# Nanobody mutations against a Yarrowia Pop8-like protein

The target is the ribonucleases P/MRP subunit Pop8-like domain-containing protein from Yarrowia.

Target sequence: MHSKVVTQPEWSYFELELTTENNRSQGSLFDILTWNRTITAALSQLYGQVGEALHFDILQHFFAGKRQACIVRVPSDCRDKFQAAVAGFQGSLDSLGSGDLQCGILVVRVSNSMVGVCGPRRF

Starting nanobody, numbered sequentially along the chain: QVQLQESGGGLVQPGGSLRLSCAASGDISNLIILGWYRQSPGKQRELVATILIADGTPHVYSVKGRFTISRENAKNAWYLQMNSLKPEDTGVYYCHALSEDMRQSWGQGTQVTVSS

Folding the sequences together gives this model.
Amino acid sequence: MHSKVVTQPEWSYFELELTTENNRSQGSLFDILTWNRTITAALSQLYGQVGEALHFDILQHFFAGKRQACIVRVPSDCRDKFQAAVAGFQGSLDSLGSGDLQCGILVVRVSNSMVGVCGPRRF
Amino acid sequence: QVQLQESGGGLVQPGGSLRLSCAASGDISNLIILGWYRQSPGKQRELVATILIADGTPHVYSVKGRFTISRENAKNAWYLQMNSLKPEDTGVYYCHALSEDMRQSWGQGTQVTVSS
Repeated sequence: MHSKVVTQPEWSYFELELTTENNRSQGSLFDILTWNRTITAALSQLYGQVGEALHFDILQHFFAGKRQACIVRVPSDCRDKFQAAVAGFQGSLDSLGSGDLQCGILVVRVSNSMVGVCGPRRF
Repeated sequence: QVQLQESGGGLVQPGGSLRLSCAASGDISNLIILGWYRQSPGKQRELVATILIADGTPHVYSVKGRFTISRENAKNAWYLQMNSLKPEDTGVYYCHALSEDMRQSWGQGTQVTVSS
């Protein structure tokens, strides 16, 4: 068995912000589980059960100004699927027990850990 | 394990500047996020600024325009340059790092006091 040369970054990194209808208040800072549920809901909305199996790690969560925000990494071969799901998400979050705040996700930035290559390369 | 040590805190007048330093030692090869948090009296700890090592790009969240985060790769150190300081910037500032295995490391905190 041959070792494979890795020509793609292992991870893709996303900075995400929560958007709300009419820029309404987003309450207190989310815990990491709230972000996990929100991202899982976005993946499930587009891909169903297959989406719920996509791996992601939430690296930080914080306020960016008045918006909830997080930095997330995904395996690079899942980058485009992940981006489509979170960018297209429309939902309602019950973060404080009042269940009709309409929300979406803004993809603020996407980055990788390595310089990409065009086509197959060998070192 | 990663160990973090802050320096550079102190007392400063409004409008002044401070530069906080964080020195990292130990198993630092696997860090993926470097940052600064602060905790003001009576408030929760909040993210001030971060660097995602994958792209090296600094981000400032709480005080955009007045603070700058930077990294010095050769010294395994990162800095928070704090300009135009205001009394509301008073608090304990913590450096922070996240490792590839998702472990967080925190410094002991350095006091910043902005008062006339």

Every structure and binding outcome described here is computed rather than measured.

## 1. I32L/I33Y/A54G

The binder's Ile32 and Ile33, in CDR1, contact target Leu59, and Ile33 also reaches Gln60. Binder Ala54, in CDR2, meets target Tyr13 and Ser113. The mutant is predicted to bind far more loosely than the starting design, which remains the running best. It cannot be placed reliably, so no single mutation can be blamed.

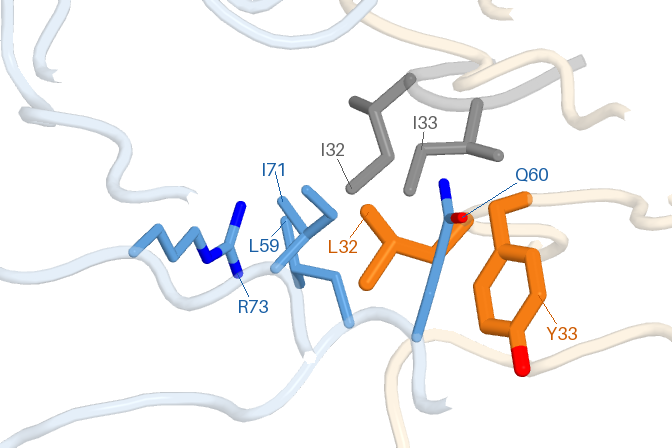
I32L and I33Y near target Leu59 and Gln60, with old side chains gray, new ones orange and target residues blue. In every panel, a dashed line is a polar contact in that particular model; the discussion ignores those that don't recur across predictions.

## 2. M102L

Binder Met102, in CDR3, lies against target Asp57 and Leu59. Compared with the running best, the mutant gains predicted affinity, and M102L is carried forward. Leu102 keeps only the Asp57 contact, so the contacts do not explain the gain.

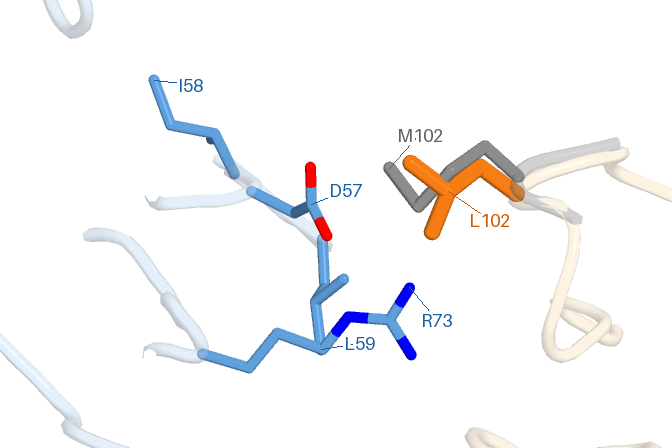
M102L with target Asp57, Ile58, Leu59 and Arg73.

## 3. L52D

Binder Leu52, in CDR2, rests against target Tyr13. L52D is expected to weaken binding greatly. The nanobody docks differently, with Asp52 just grazing target Asn23. A carboxylate is probably a poor replacement for a hydrophobic group beside the tyrosine ring.

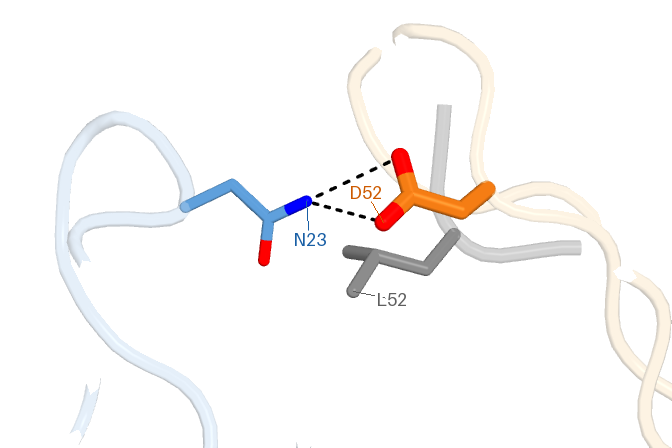
L52D near target Asn23, with the old binder laid onto the new pose.

## 4. L52F

An aromatic ring now replaces the binder leucine that contacts target Tyr13. The predicted outcome is a large loss of binding. No dependable pose emerges, which leaves the failure in this sequence background unexplained.

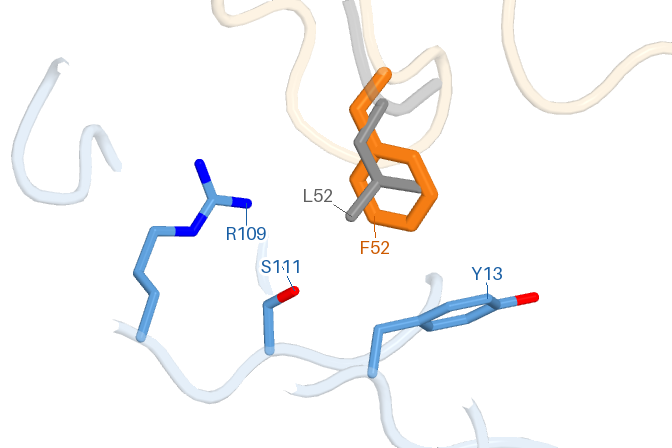
L52F with target Tyr13, Arg109 and Ser111.

## 5. E100Y

Binder Glu100, in CDR3, hydrogen-bonds to target Trp11 and holds Arg73 through a salt bridge and a backbone hydrogen bond. In the model, E100Y seems to diminish affinity sharply.

Tyr100 leans on Trp11 and keeps the backbone bond, but the salt bridge disappears and the nanobody moves. Binder Tyr61 loses target Glu15, while binder His59 gives up its packing against Arg109 and bonds to Glu15. The ring may not be seated well enough here to repay these losses.

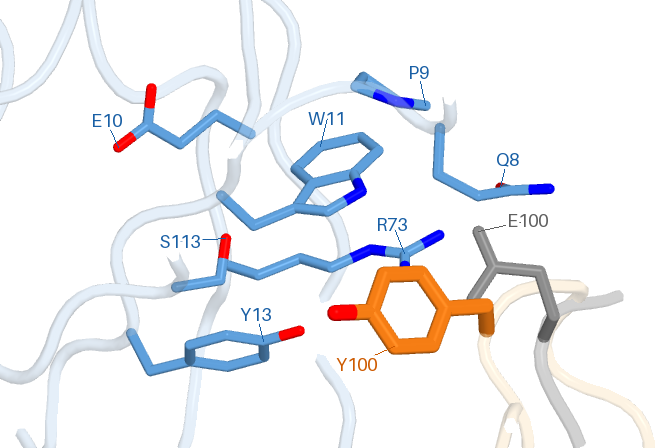
E100Y with target Glu10, Trp11, Tyr13 and Arg73.

## 6. T50L/T57P/E100Y

In the binder's CDR2, Thr50 hydrogen-bonds to target Gln60 and Thr57 brushes Arg109, while Glu100 holds Trp11 and Arg73 as before. The mutant is a predicted improvement on the running best, and all three mutations are kept.

In an adjusted pose, Leu50 contacts target Gln60 and Ile71, and Pro57 makes no lasting contact. Tyr100 both packs against and hydrogen-bonds to target Glu10 and Trp11, retaining the backbone bond to Arg73. Binder Asp55 moves from target Ser111 to Asn112, and binder His59 bonds to Glu15. Since E100Y alone fares badly, one or both CDR2 mutations probably favor a pose that suits the tyrosine.

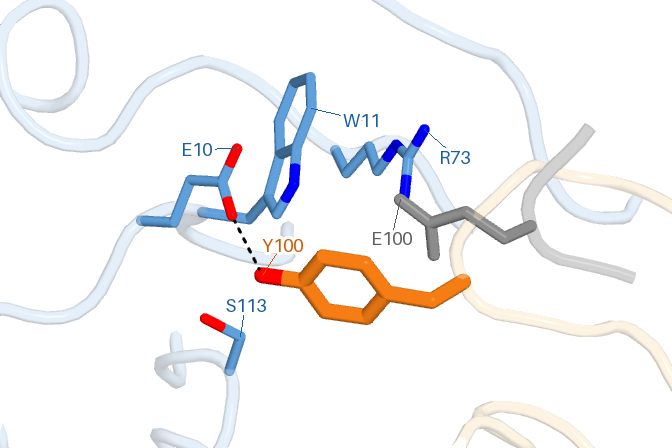
E100Y with target Glu10, Trp11, Arg73 and Ser113.

## 7. I53S/D55G/Y100E

Binder Ile53 skims target Tyr13 and Met114, Asp55 hydrogen-bonds to Asn112, and Tyr100 engages Glu10, Trp11 and Arg73. Binding is likely far looser than for the running best, according to the prediction.

Ser53 and Gly55 hold nothing consistently. Glu100 regains the salt bridge to target Arg73, but the nanobody moves and its Leu50 leaves Gln60 and Ile71. The salt bridge apparently cannot offset the combined losses.

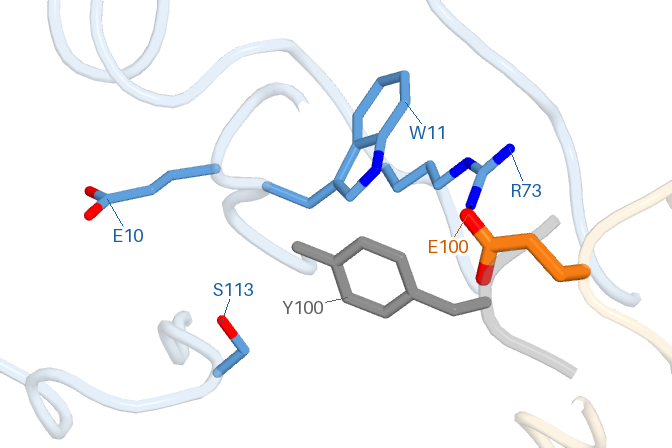
Y100E with target Glu10, Trp11, Arg73 and Ser113.

## 8. L52Y/D55P/H59D

These mutations alter the binder's CDR2, where Leu52 meets target Tyr13, Asp55 bonds to Asn112, and His59 bonds to Glu15 and lies against Arg109. Relative to the running best, the mutant shows a large loss of predicted affinity. Its placement is uncertain. Asp59 might repel target Glu15, but the three effects cannot be separated.

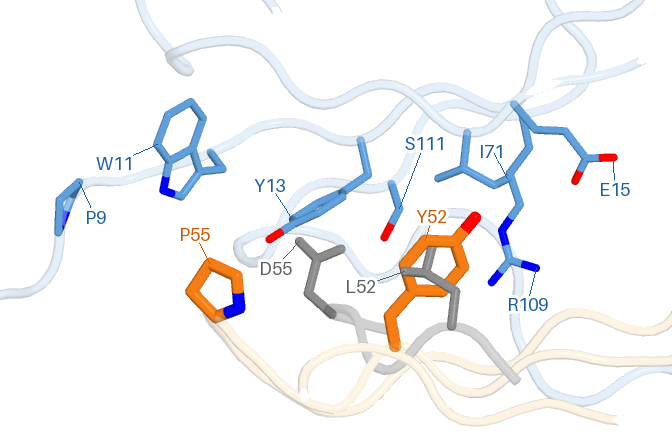
L52Y and D55P with target Tyr13, Glu15, Ile71 and Ser111.

## 9. L98P

Binder Leu98, in CDR3, makes a hydrophobic contact with target Leu59. L98P is expected to weaken binding severely. The model finds no convincing complex. Proline may both shorten this contact and distort the backbone leading to binder Tyr100.

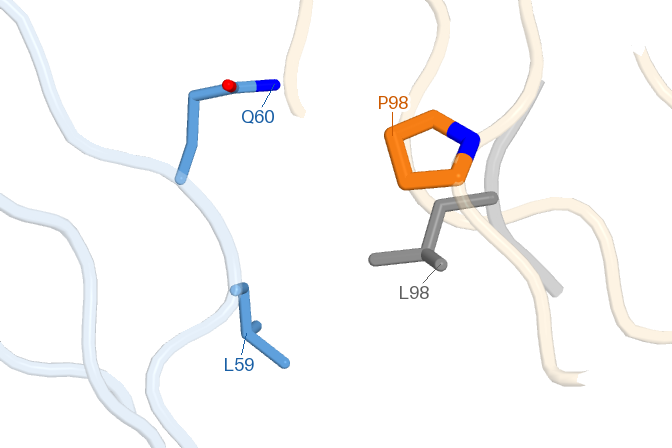
L98P near target Leu59 and Gln60, with the mutant laid onto the earlier design's pose.

## 10. L52R

A long, positively charged side chain replaces binder Leu52 beside target Tyr13. The computed outcome is a large loss of binding, with no reliable pose. Taken with L52D, this suggests that the site tolerates neither charge.

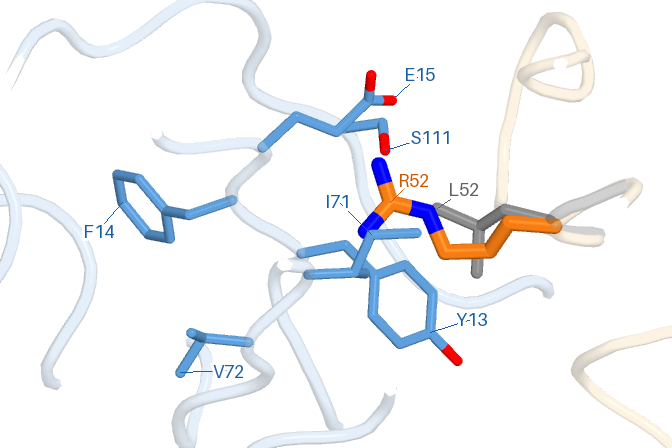
L52R near target Tyr13, Glu15 and Ile71, with the mutant laid onto the earlier design's pose.

## 11. H59Q

Binder His59 hydrogen-bonds to target Glu15 and rests against Arg109. H59Q seems to diminish predicted affinity.

Gln59 stays against Arg109 but bonds to target Ser111 instead of Glu15. Binder Tyr100 also leaves target Glu10 for Gln8 and the Pro9 backbone. The hydrogen bond to the charged Glu15 may be worth more than its replacement.

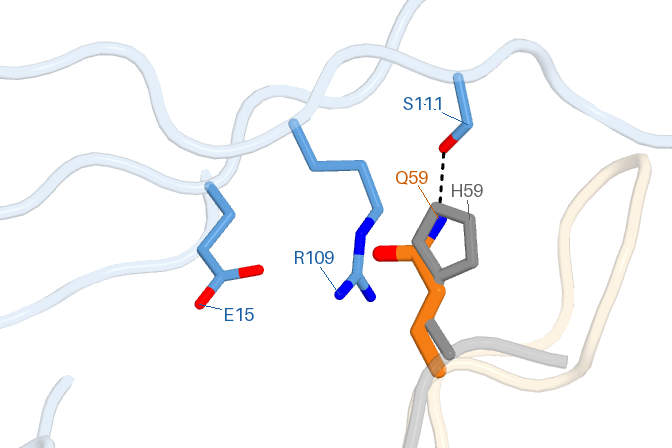
H59Q with target Glu15, Arg109 and Ser111.

## 12. L52G

This mutation removes the side chain with which binder Leu52 contacts target Tyr13. It is a large predicted regression from the running best. No trustworthy pose results, plausibly because glycine leaves a cavity and loosens CDR2.

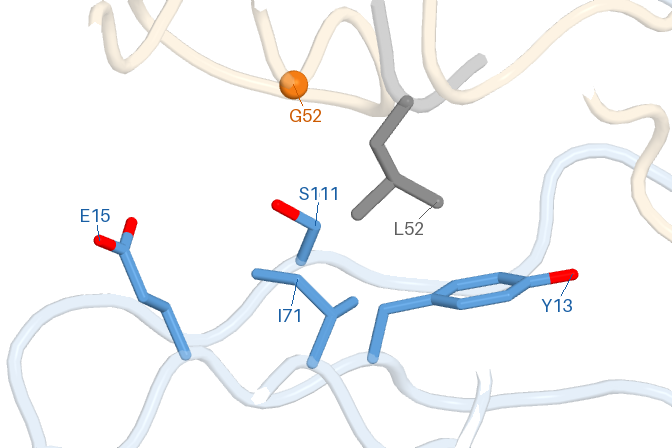
L52G with target Tyr13, Glu15, Ile71 and Ser111.

## 13. D55P

Binder Asp55 grips target Asn112 through side-chain and backbone hydrogen bonds. The mutant is predicted to bind far more loosely than the running best.

Pro55 lies against target Tyr13 and abandons Asn112, while binder Tyr100 slips off Glu10. Proline lacks both a polar side chain and a backbone NH, which probably dismantles the hydrogen-bond network.

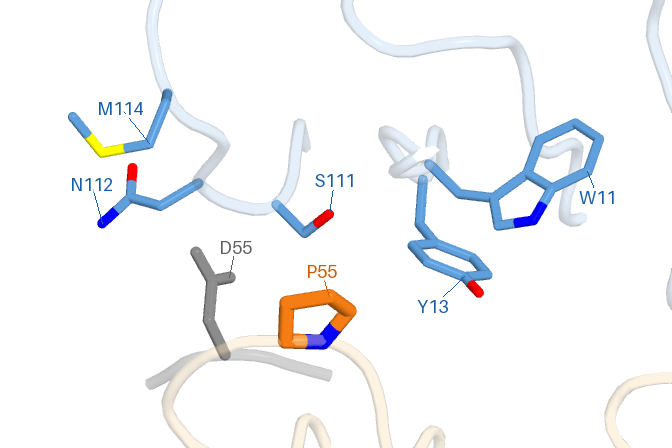
D55P with target Tyr13, Ser111 and Asn112.

## 14. H59L/H96R/Y100E

Binder His59 engages target Glu15 and Arg109, His96 in CDR3 lightly touches Gln60, and Tyr100 holds Glu10, Trp11 and Arg73. Compared with the running best, the mutant loses predicted affinity.

Arg96 gains a hydrogen bond to target Gln60, but Leu59 of the binder can only rest against Glu15. Glu100 keeps contact with Trp11 and the backbone bond to Arg73, without a salt bridge. The lost hydrogen bonds may outweigh the new one, though no mutation is isolated.

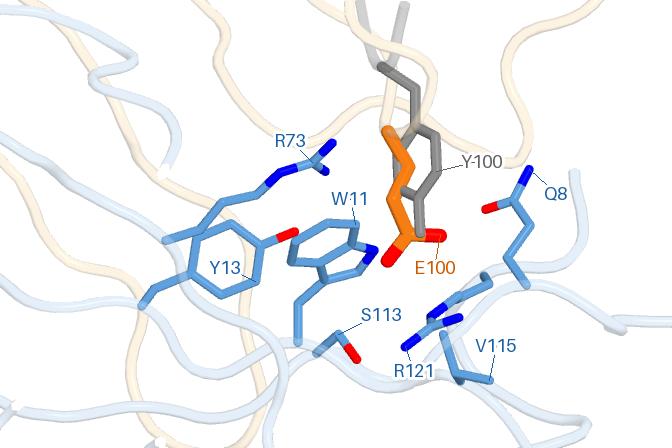
Y100E with target Trp11, Tyr13, Arg73 and Ser113.

## 15. L52F

The mutation of binder Leu52, still against target Tyr13, recurs in a design that now carries T50L/T57P/E100Y. L52F is expected to improve binding and is carried forward.

Phe52 spans target Tyr13, Glu15 and Ile71, taking over the Ile71 contact from binder Leu50. In the framework, Tyr61 regains target Glu15 and Val63 reaches Phe62. The ring probably fills this surface better than leucine. Its earlier failure suggests that it needs the setting those three mutations create.

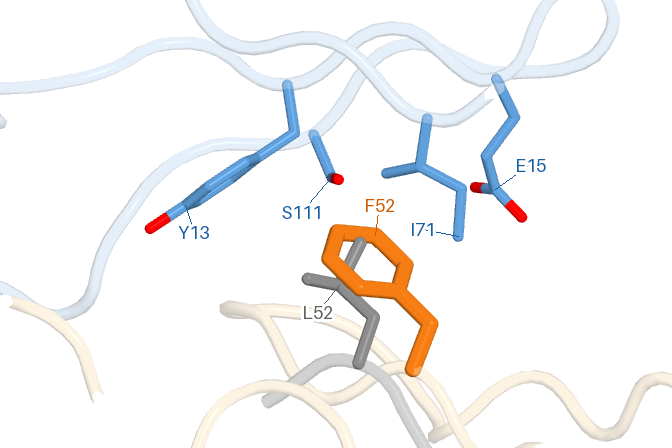
L52F with target Tyr13, Glu15, Ile71 and Ser111.

## 16. I33G/F52M/A54I

Binder Ile33 contacts target Leu59, Phe52 covers Tyr13, Glu15 and Ile71, and Ala54 meets Tyr13. The predicted outcome is a large loss of binding.

Ile54 reaches target Tyr13 and Ser113, but Gly33 loses its contact and Met52 only grazes Leu59 and Ile71. Reduced hydrophobic packing is a plausible cause, though the mutations cannot be judged individually.

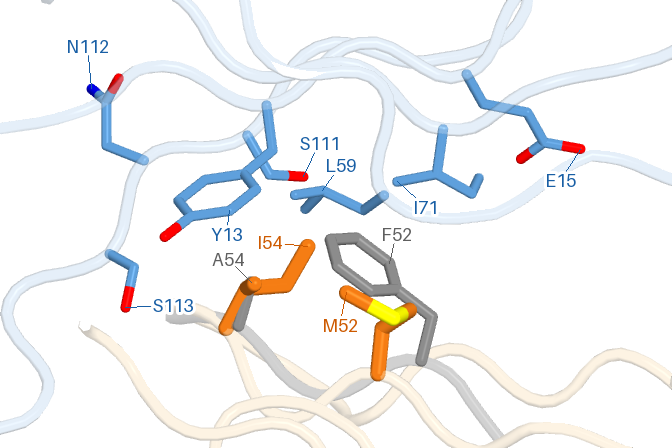
F52M and A54I with target Tyr13, Glu15, Ile71 and Ser113.

## Final design

The best design carries T50L/L52F/T57P/E100Y/M102L. It has a confidently modelled interface and is predicted to bind far better than the start.

Final sequence: QVQLQESGGGLVQPGGSLRLSCAASGDISNLIILGWYRQSPGKQRELVALIFIADGPPHVYSVKGRFTISRENAKNAWYLQMNSLKPEDTGVYYCHALSYDLRQSWGQGTQVTVSS

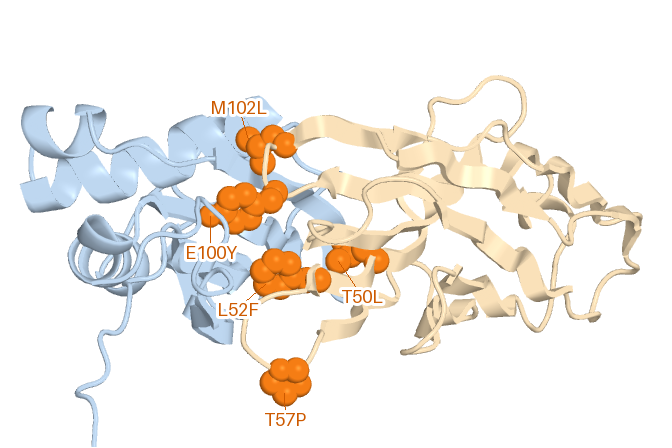
The final complex, with the target pale blue, the binder pale orange and side chains that differ from the start as orange spheres.

## What the target wants from a binder

The predictions favor hydrophobic side chains across the target's strands. Binder Phe52 covers target Tyr13, Glu15 and Ile71, while binder Leu47 and Leu50 meet Gln60 and Phe62. Binder Ile33 and Leu98 contact target Leu59, and leucine is preferred to methionine at binder position 102, beside target Asp57.

Hydrogen bonds surround this packing. The models favor binder Asp55 for target Asn112 and His59 for Glu15, with framework Tyr61 also bonding to Glu15 and Tyr37 to Gln60. Binder Tyr100 offers both a ring and a hydroxyl near target Glu10 and Trp11, and keeps a backbone bond to Arg73.

The predictions disfavor charge or glycine at binder position 52, proline at 55 or 98, and glutamine at 59. The aromatic residues depend on context: Tyr100 is favored only alongside T50L/T57P, and Phe52 only once all three are present.